The target is a thioredoxin family protein from Actinomycetes.

Target sequence: MRVELLVVPDCVNEDGALRLLRSSLDEVGLGKVSVNVVVIDSQSAAERHRFVGSPTILIDGVDPFAVTDAVPALACRMYPGGQGVPDGRELRHALKRAAAANHG

Starting binder: MKKFEIELFDKDGKEIPNHVYNDGESLTFSLPGKSFESYIPFKFKSEKEAKELAEKAVKRNPKYFKSYKIKEV

Predicted structure:
Amino acid sequence: MRVELLVVPDCVNEDGALRLLRSSLDEVGLGKVSVNVVVIDSQSAAERHRFVGSPTILIDGVDPFAVTDAVPALACRMYPGGQGVPDGRELRHALKRAAAANHG
Amino acid sequence: MKKFEIELFDKDGKEIPNHVYNDGESLTFSLPGKSFESYIPFKFKSEKEAKELAEKAVKRNPKYFKSYKIKEV
């Protein structure tokens, strides 16, 4: 399993997203999975990564919180509920689904 | 039929370009001092729904948003 955290430079929610990812990985039994932080600092990088705003979490290259009308951009992101990070329960569900797919 | 758009502003009163998604609950917005690609602003059918989202954005993201306006279009 590959877990990436995509952020813009100086993202105010980077630390919150890292803590959420680390705790969520530990809670679902994936404590050995590392989080790779990727800094998105150009429009071309945003397009290449399909990055729609900071912070974005990718699990095996897929944003589990993607919406179909999102456009890649050097931007910040507000998740449902007005928070700067996604819901932890939904994140844990996405991690469990990805772990199940890897184990067959 | 009346439609409504949200406008979000920083501490200096400068508008922060934003894109509300089809769920009416999530959005992206420009970085300070950066450009944001042109888009068609989301049109709410209810002033109440537009106001609720804008208030939540300002209340929960005070490092980015300081105020809002609801624009009838």
């Amino acid at each position: 399993m590959r877990v990436e955290l995509l952020v813009v430079p100086d993202c105010v929610n980077e630390d919150g997203a890292l803590r959420l990812l680390r705790s969520s990985l530990d809670e679902v039994g994936l404590g050995k999975v590392s989080v790779n932080v990727v800094v998105i600092d150009s429009q071309s990088a945003a397009e290449r990564h399909r990055f729609v705003g900071s912070p974005t979490i990718l699990i095996d290259g897929v944003d589990p919180f993607a919406v179909t009308d999102a456009v890649p951009a050097l931007a910040c992101r507000m998740y449902p509920g007005g928070q700067g990070v996604p819901d932890g329960r939904e994140l844990r569900h996405a991690l469990k689904r990805a772990a199940a797919a890897n184990h067959g | 039929m009346k439609k409504f758009e949200i406008e979000l502003f920083d501490k200096d009163g400068k508008e922060i370009p934003n894109h509300v998604y089809n769920d009416g609950e999530s959005l992206t917005f420009s970085l300070p001092g950066k450009s944001f690609e042109s888009y068609i602003p989301f049109k709410f059918k209810s002033e109440k729904e537009a106001k609720e989202l804008a208030e939540k954005a300002v209340k929960r993201n005070p490092k980015y948003f300081k105020s809002y306006k609801i624009k009838e279009v």

All structures and effects on binding described here are computed, and none has been tested experimentally.

## Mutant 1

The starting binder has no reliable placement on the target, so its contacts are unknown. What does E25I/F29G/E37T/K56N do?

Prediction: Predicted binding is reduced. The mutant cannot be placed reliably either, leaving no contacts to explain the decline.

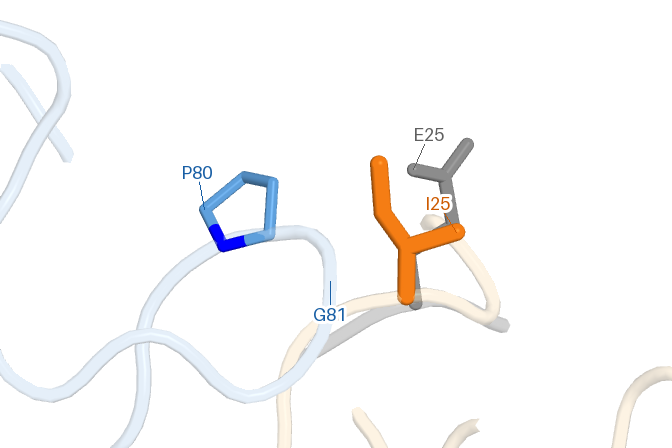
E25I near target P80 and G81, with the old side chain gray, the new one orange and target residues blue. The close-ups each come from a single predicted structure, whose polar contacts are dashed; the text counts only contacts that most of the models share.

## Mutant 2

With its contacts still unknown, how does the starting binder respond to E25V/L27Y/K63V?

Prediction: The modelled interaction gets weaker. The binder's position remains uncertain, as does the cause.

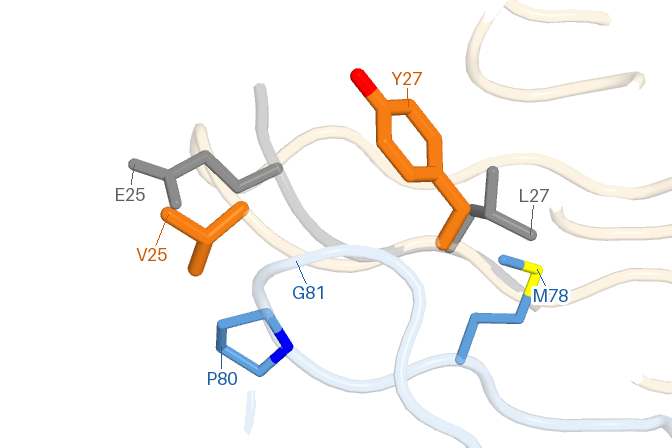
L27Y and E25V beside target M78, P80 and G81.

## Mutant 3

Y21S/E25K/S35K/S38Y changes loop residues with no established contacts. What follows?

Prediction: Predicted binding is improved, and this becomes the parent sequence. The binder now has a defined position, with S21 grazing target V67 and D69, and K25 grazing target M78 through G81. Binder K35 and Y38 make no lasting contact. No single mutation can be credited.

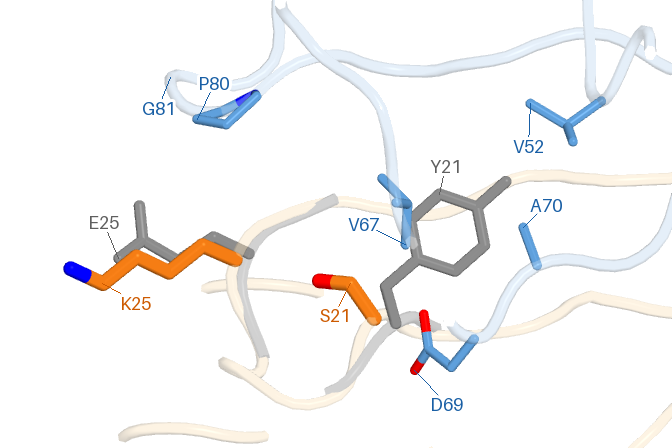
Y21S and E25K with target V67, D69, P80 and G81.

## Mutant 4

Binder A57, in the helix, lightly touches target M78. What is the effect of A57R?

Prediction: The modelled interface deteriorates sharply, and the binder loses its defined position. A long, charged arginine probably fits poorly beside the nonpolar methionine.

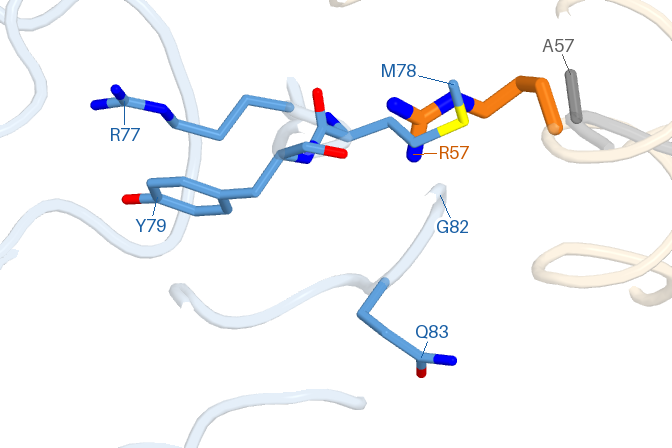
A57R, overlaid on the parent's pose, near target R77, M78 and Y79.

## Mutant 5

Binder H19 hydrogen-bonds to target D69 and rests against A70. In the binder's second strand, T28 meets target V52 and R77, while S30 has no steady partner. How does H19K/T28D/S30L fare?

Prediction: Predicted binding is much weaker, with no trustworthy placement. Losing histidine's hydrogen bond or threonine's packing could contribute.

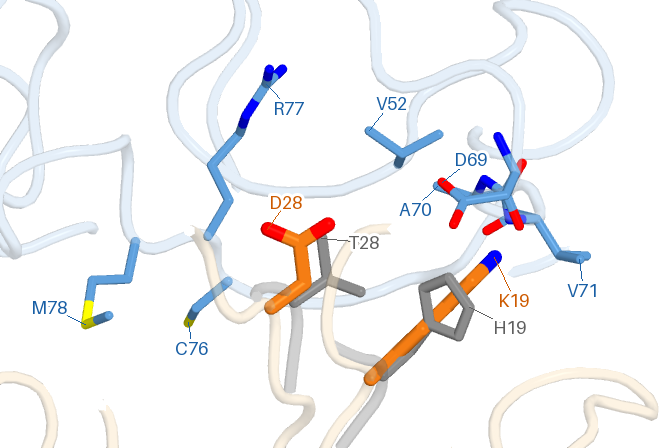
T28D and H19K, overlaid on the parent's pose, near target V52, D69, A70 and R77.

## Mutant 6

Binder N22 packs against and hydrogen-bonds to target D69, whereas binder G24 and S30 lack steady contacts. What does N22S/G24A/S30L do?

Prediction: The modelled interface improves, giving a new parent sequence. Binder S22 keeps a backbone hydrogen bond to target D69, and L30 brushes target A73 through A75. Some contacts disappear, but binder L31 gains a backbone hydrogen bond with target L74, which may extend the pairing between the two proteins' strands.

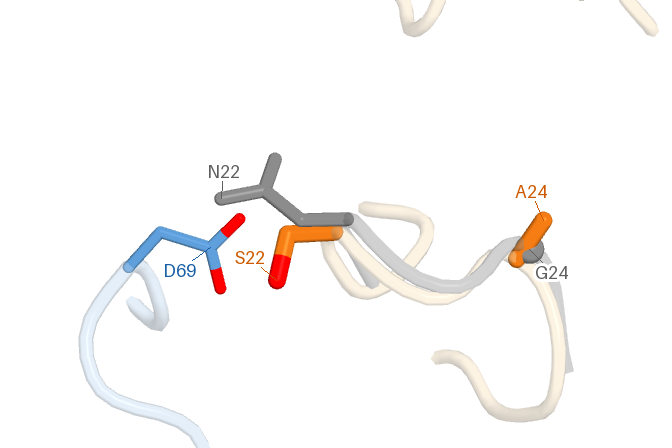
N22S and G24A with target D69.

## Mutant 7

Binder H19 contacts target D69 and A70, S26 lies against target Y79 and P80, and K34 against target L74. What comes of H19R/S26T/K34A?

Prediction: Predicted binding is reduced. Arginine keeps the hydrogen bond to target D69's backbone but loses histidine's packing, threonine makes only glancing contact, and alanine still meets target L74. Looser packing, including lost contacts with target A73, M78 and G81, probably outweighs gains elsewhere.

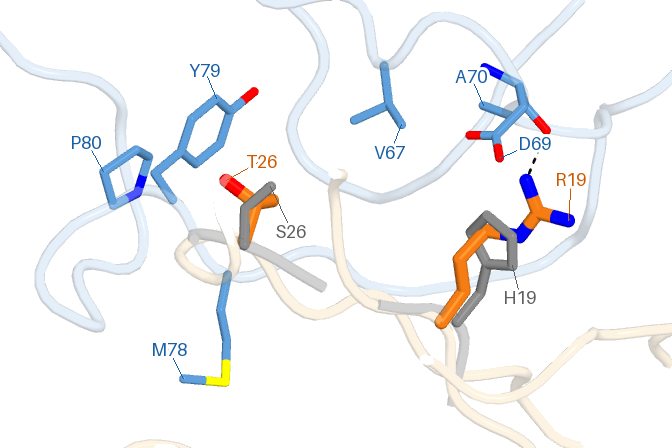
S26T and H19R with target D69, A70, Y79 and P80.

## Mutant 8

Binder H19 hydrogen-bonds to target D69's backbone and packs against D69 and A70. What does H19K do alone?

Prediction: The modelled interaction gets weaker. Lysine only skims target V71, and binder L31, K34 and F36 lose contacts with target A73 or L74. Histidine may help seat the binder in this parent sequence.

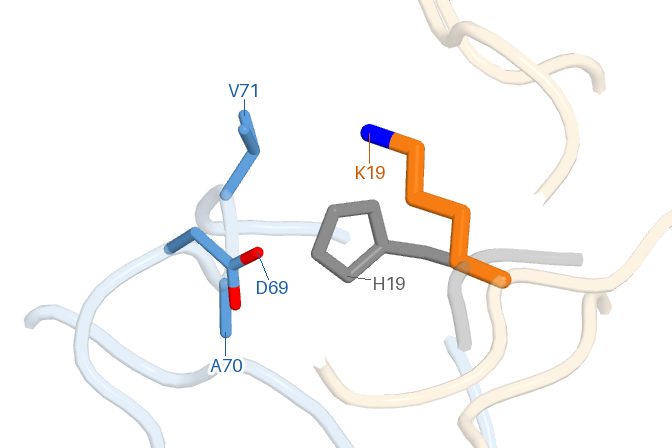
H19K with target D69, A70 and V71.

## Mutant 9

Binder K25 rests on target P80, while L27 packs against target M78 and pairs with its backbone. How does K25T/L27E fare?

Prediction: Predicted binding is greatly reduced, and the binder's placement becomes unreliable. Putting a charged glutamate against methionine is a plausible cause, although K25T may contribute.

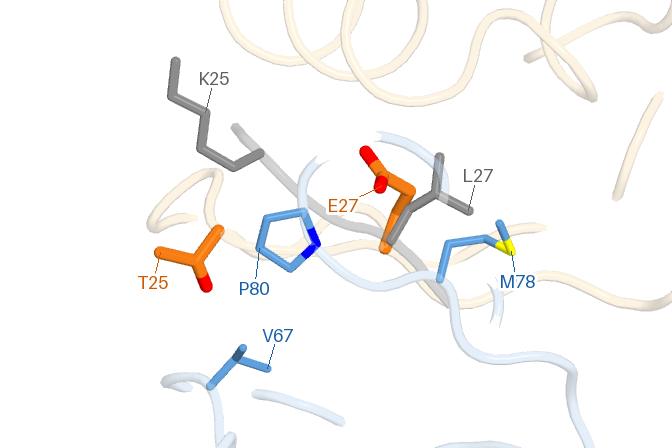
K25T and L27E with target V67, M78 and P80.

## Mutant 10

Binder T28 touches target V52 and R77. Binder L31 packs against target V8 and L74, pairing with the latter's backbone. What follows from T28Y/L31W?

Prediction: The modelled interface deteriorates. Tyrosine additionally reaches target A70, and tryptophan reaches target P9 and C76, but binder S26 loses its packing against target Y79 and P80. The larger rings may shift the strand.

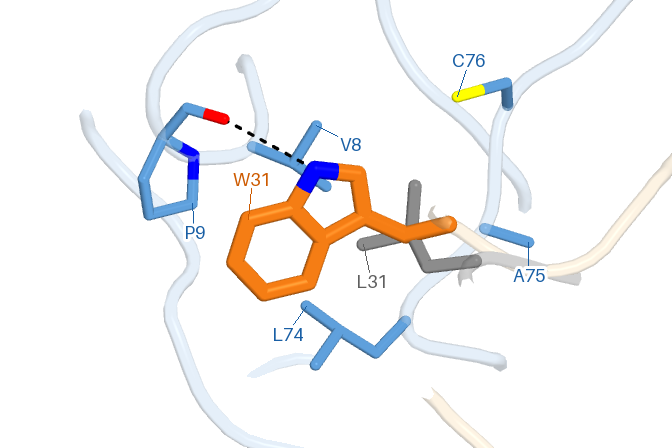
L31W with target V8, P9, L74 and C76.

## Mutant 11

From the helix, binder R60 hydrogen-bonds to target G81's backbone and lies against G82. What does R60A do?

Prediction: Predicted binding is far weaker, with no dependable placement. Alanine lacks arginine's reach and side-chain hydrogen-bond donors, suggesting that contact with this glycine loop helps anchor the helix.

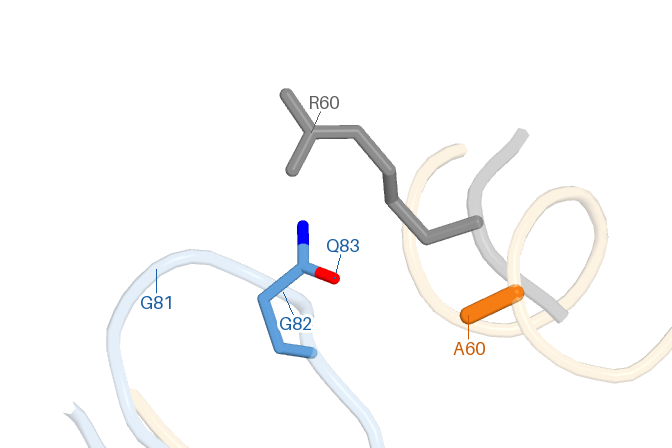
R60A with target G81, G82 and Q83.

## Mutant 12

Binder L31 contacts target V8 and L74, and binder K56 rests on target G81 and G82. What about L31W/K56N?

Prediction: The modelled interaction gets much weaker, and the binder's position is uncertain. Both mutants containing W31 fare worse, hinting at excess bulk, though neither isolates it.

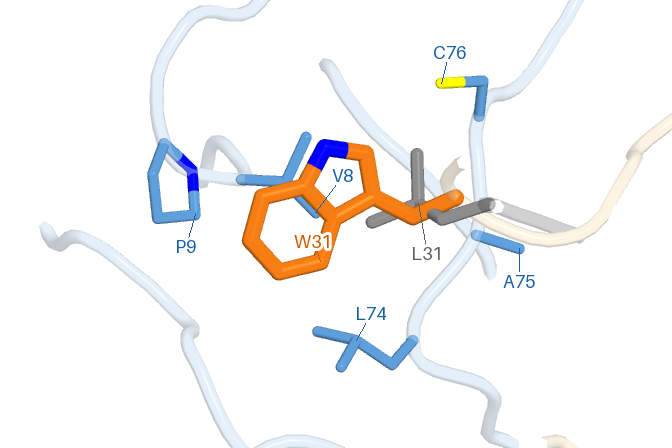
L31W beside target V8, P9, L74 and C76.

## Mutant 13

Binder L30 brushes target A73 through A75, and binder K63 grazes target V12. What is the effect of L30P/K63I?

Prediction: Predicted binding is stronger, and both mutations enter the parent sequence. The new residues touch the target only lightly, but binder L31 gains packing against target A75. Proline may favorably restrain the neighboring backbone, though K63I could also matter.

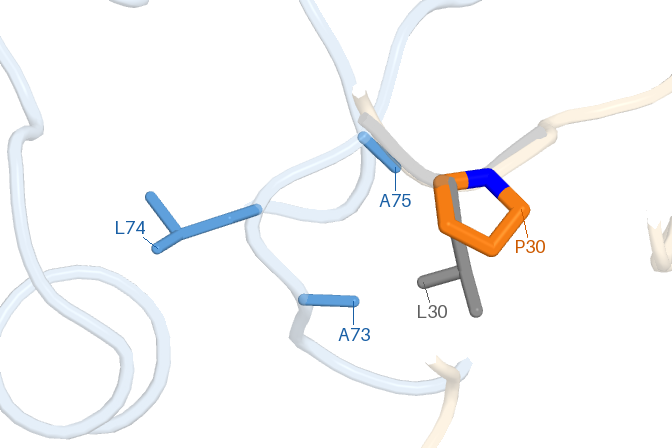
L30P with target A73, L74 and A75.

## Mutant 14

Binder I40 sits in a loop without persistent target contact. What does I40P do?

Prediction: The modelled interface improves, and I40P joins the parent sequence. Proline makes no steady contact itself, but binder E37 now meets target V71, while binder Y39 packs against target A70 and hydrogen-bonds to V71's backbone. A stiffer loop probably positions these neighbors.

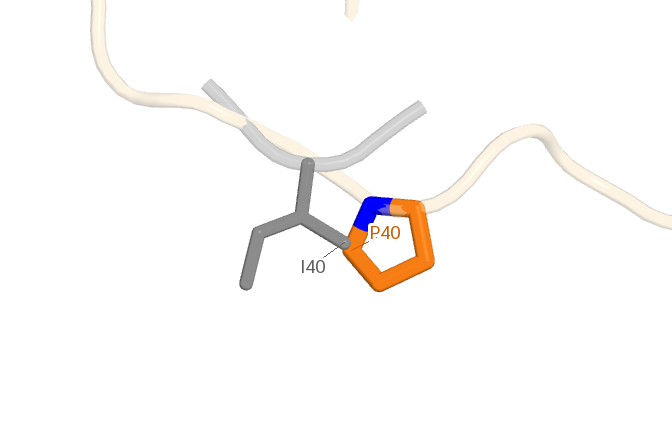
I40P, with no target residue close enough to show.

## Mutant 15

Binder T28 packs against target R77, P30 skims target L74 and A75, and K56 meets target G81 and G82. How does T28D/P30L/K56D fare?

Prediction: Predicted binding is sharply reduced, leaving no reliable placement. Both mutants containing T28D behave this way, so aspartate may suit the strand poorly despite the nearby arginine. Removing proline could also contribute.

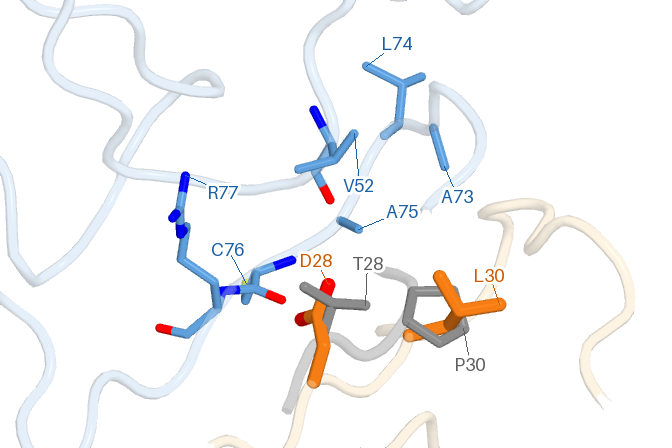
T28D and P30L, overlaid on the parent's pose, near target V52, L74, A75 and R77.

## Mutant 16

Binder T28 contacts target R77, L31 contacts target V8 and L74, and K56 contacts target G81 and G82. What follows from T28S/L31K/K56N?

Prediction: The modelled interaction gets weaker. Binder K31 keeps the backbone pairing and adds a hydrogen bond to target P9's backbone, but stops packing against target L74. Serine only grazes target R77, and asparagine loses target G82. The lost packing probably outweighs the added hydrogen bonding.

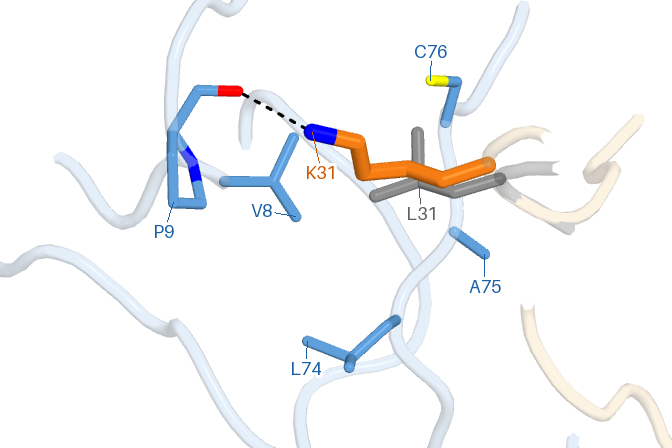
L31K with target V8, P9 and L74.

## Mutant 17

Binder K25 rests on target P80, F29 packs and pairs with target C76, and R60 lies against target G82. What does K25R/F29I/R60P do?

Prediction: The modelled interface deteriorates severely, despite a salt bridge from binder R25 to target E90. Isoleucine keeps the backbone pairing but packs against target M78 instead. Proline scarcely reaches target G82 and may distort the helix, consistent with binder L53 losing target M78.

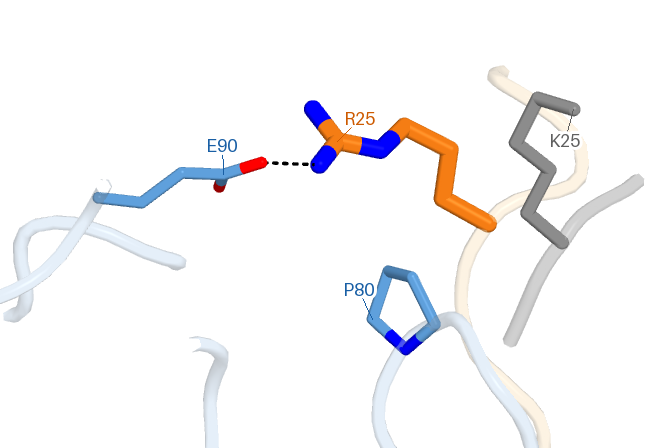
K25R with target P80 and E90.

## Mutant 18

Binder H19 touches target A70, E37 touches target V71, and K56 touches target G81 and G82. What comes of H19K/E37S/K56D?

Prediction: Predicted binding is improved, and the mutations are kept. Lysine brushes target T68 and A70, serine retains target V71, and aspartate retains target G81. Binder L31 gains target C76, while binder N61 packs against target M78 and hydrogen-bonds to G82's backbone. These indirect gains may explain the result. H19K alone is unfavorable in an earlier parent sequence, so its effect may depend on context or be outweighed here.

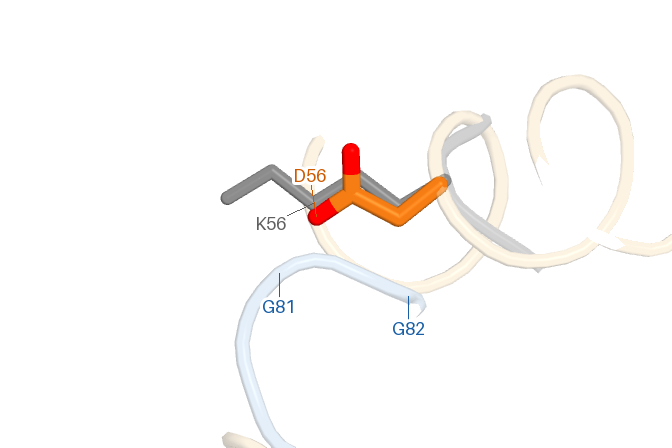
K56D with target G81 and G82.

## What the predictions favor

Mutant 18 is the best design overall, with far stronger predicted binding than the starting binder.

Final sequence: MKKFEIELFDKDGKEIPNKVSSDAKSLTFPLPGKKFSYYPPFKFKSEKEAKELAEDAVKRNPIYFKSYKIKEV

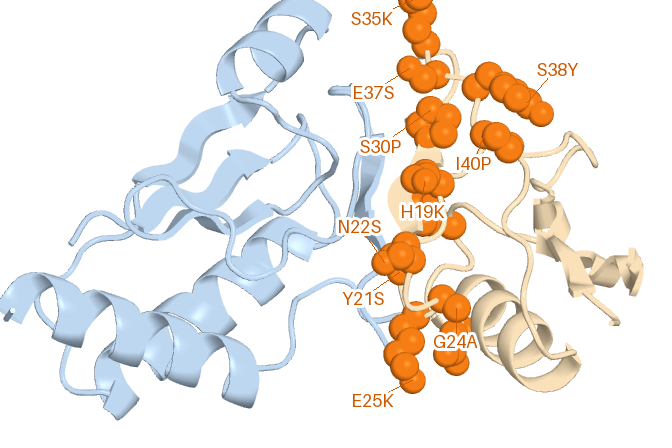
The final complex, with the target pale blue, the binder pale orange and side chains that differ from the start as orange spheres.

The predictions favor a binder whose L27, F29 and L31 pair with the backbones of target M78, C76 and L74 while packing nonpolar side chains against them. Threonine at binder position 28 appears to suit target R77, and binder K25 and S26 cover target P80.

In the helix, they favor a small residue at 57, which joins binder L53 and N61 around target M78, and arginine at 60 against the target's glycine loop. Proline at binder position 40, and possibly 30, seems to help indirectly by positioning neighbors such as Y39 and L31.

The clearest changes to avoid are arginine at binder position 57 and alanine at 60. Combined mutations also argue, less firmly, against acidic residues at 27 or 28, tryptophan or lysine at 31, and proline at 60.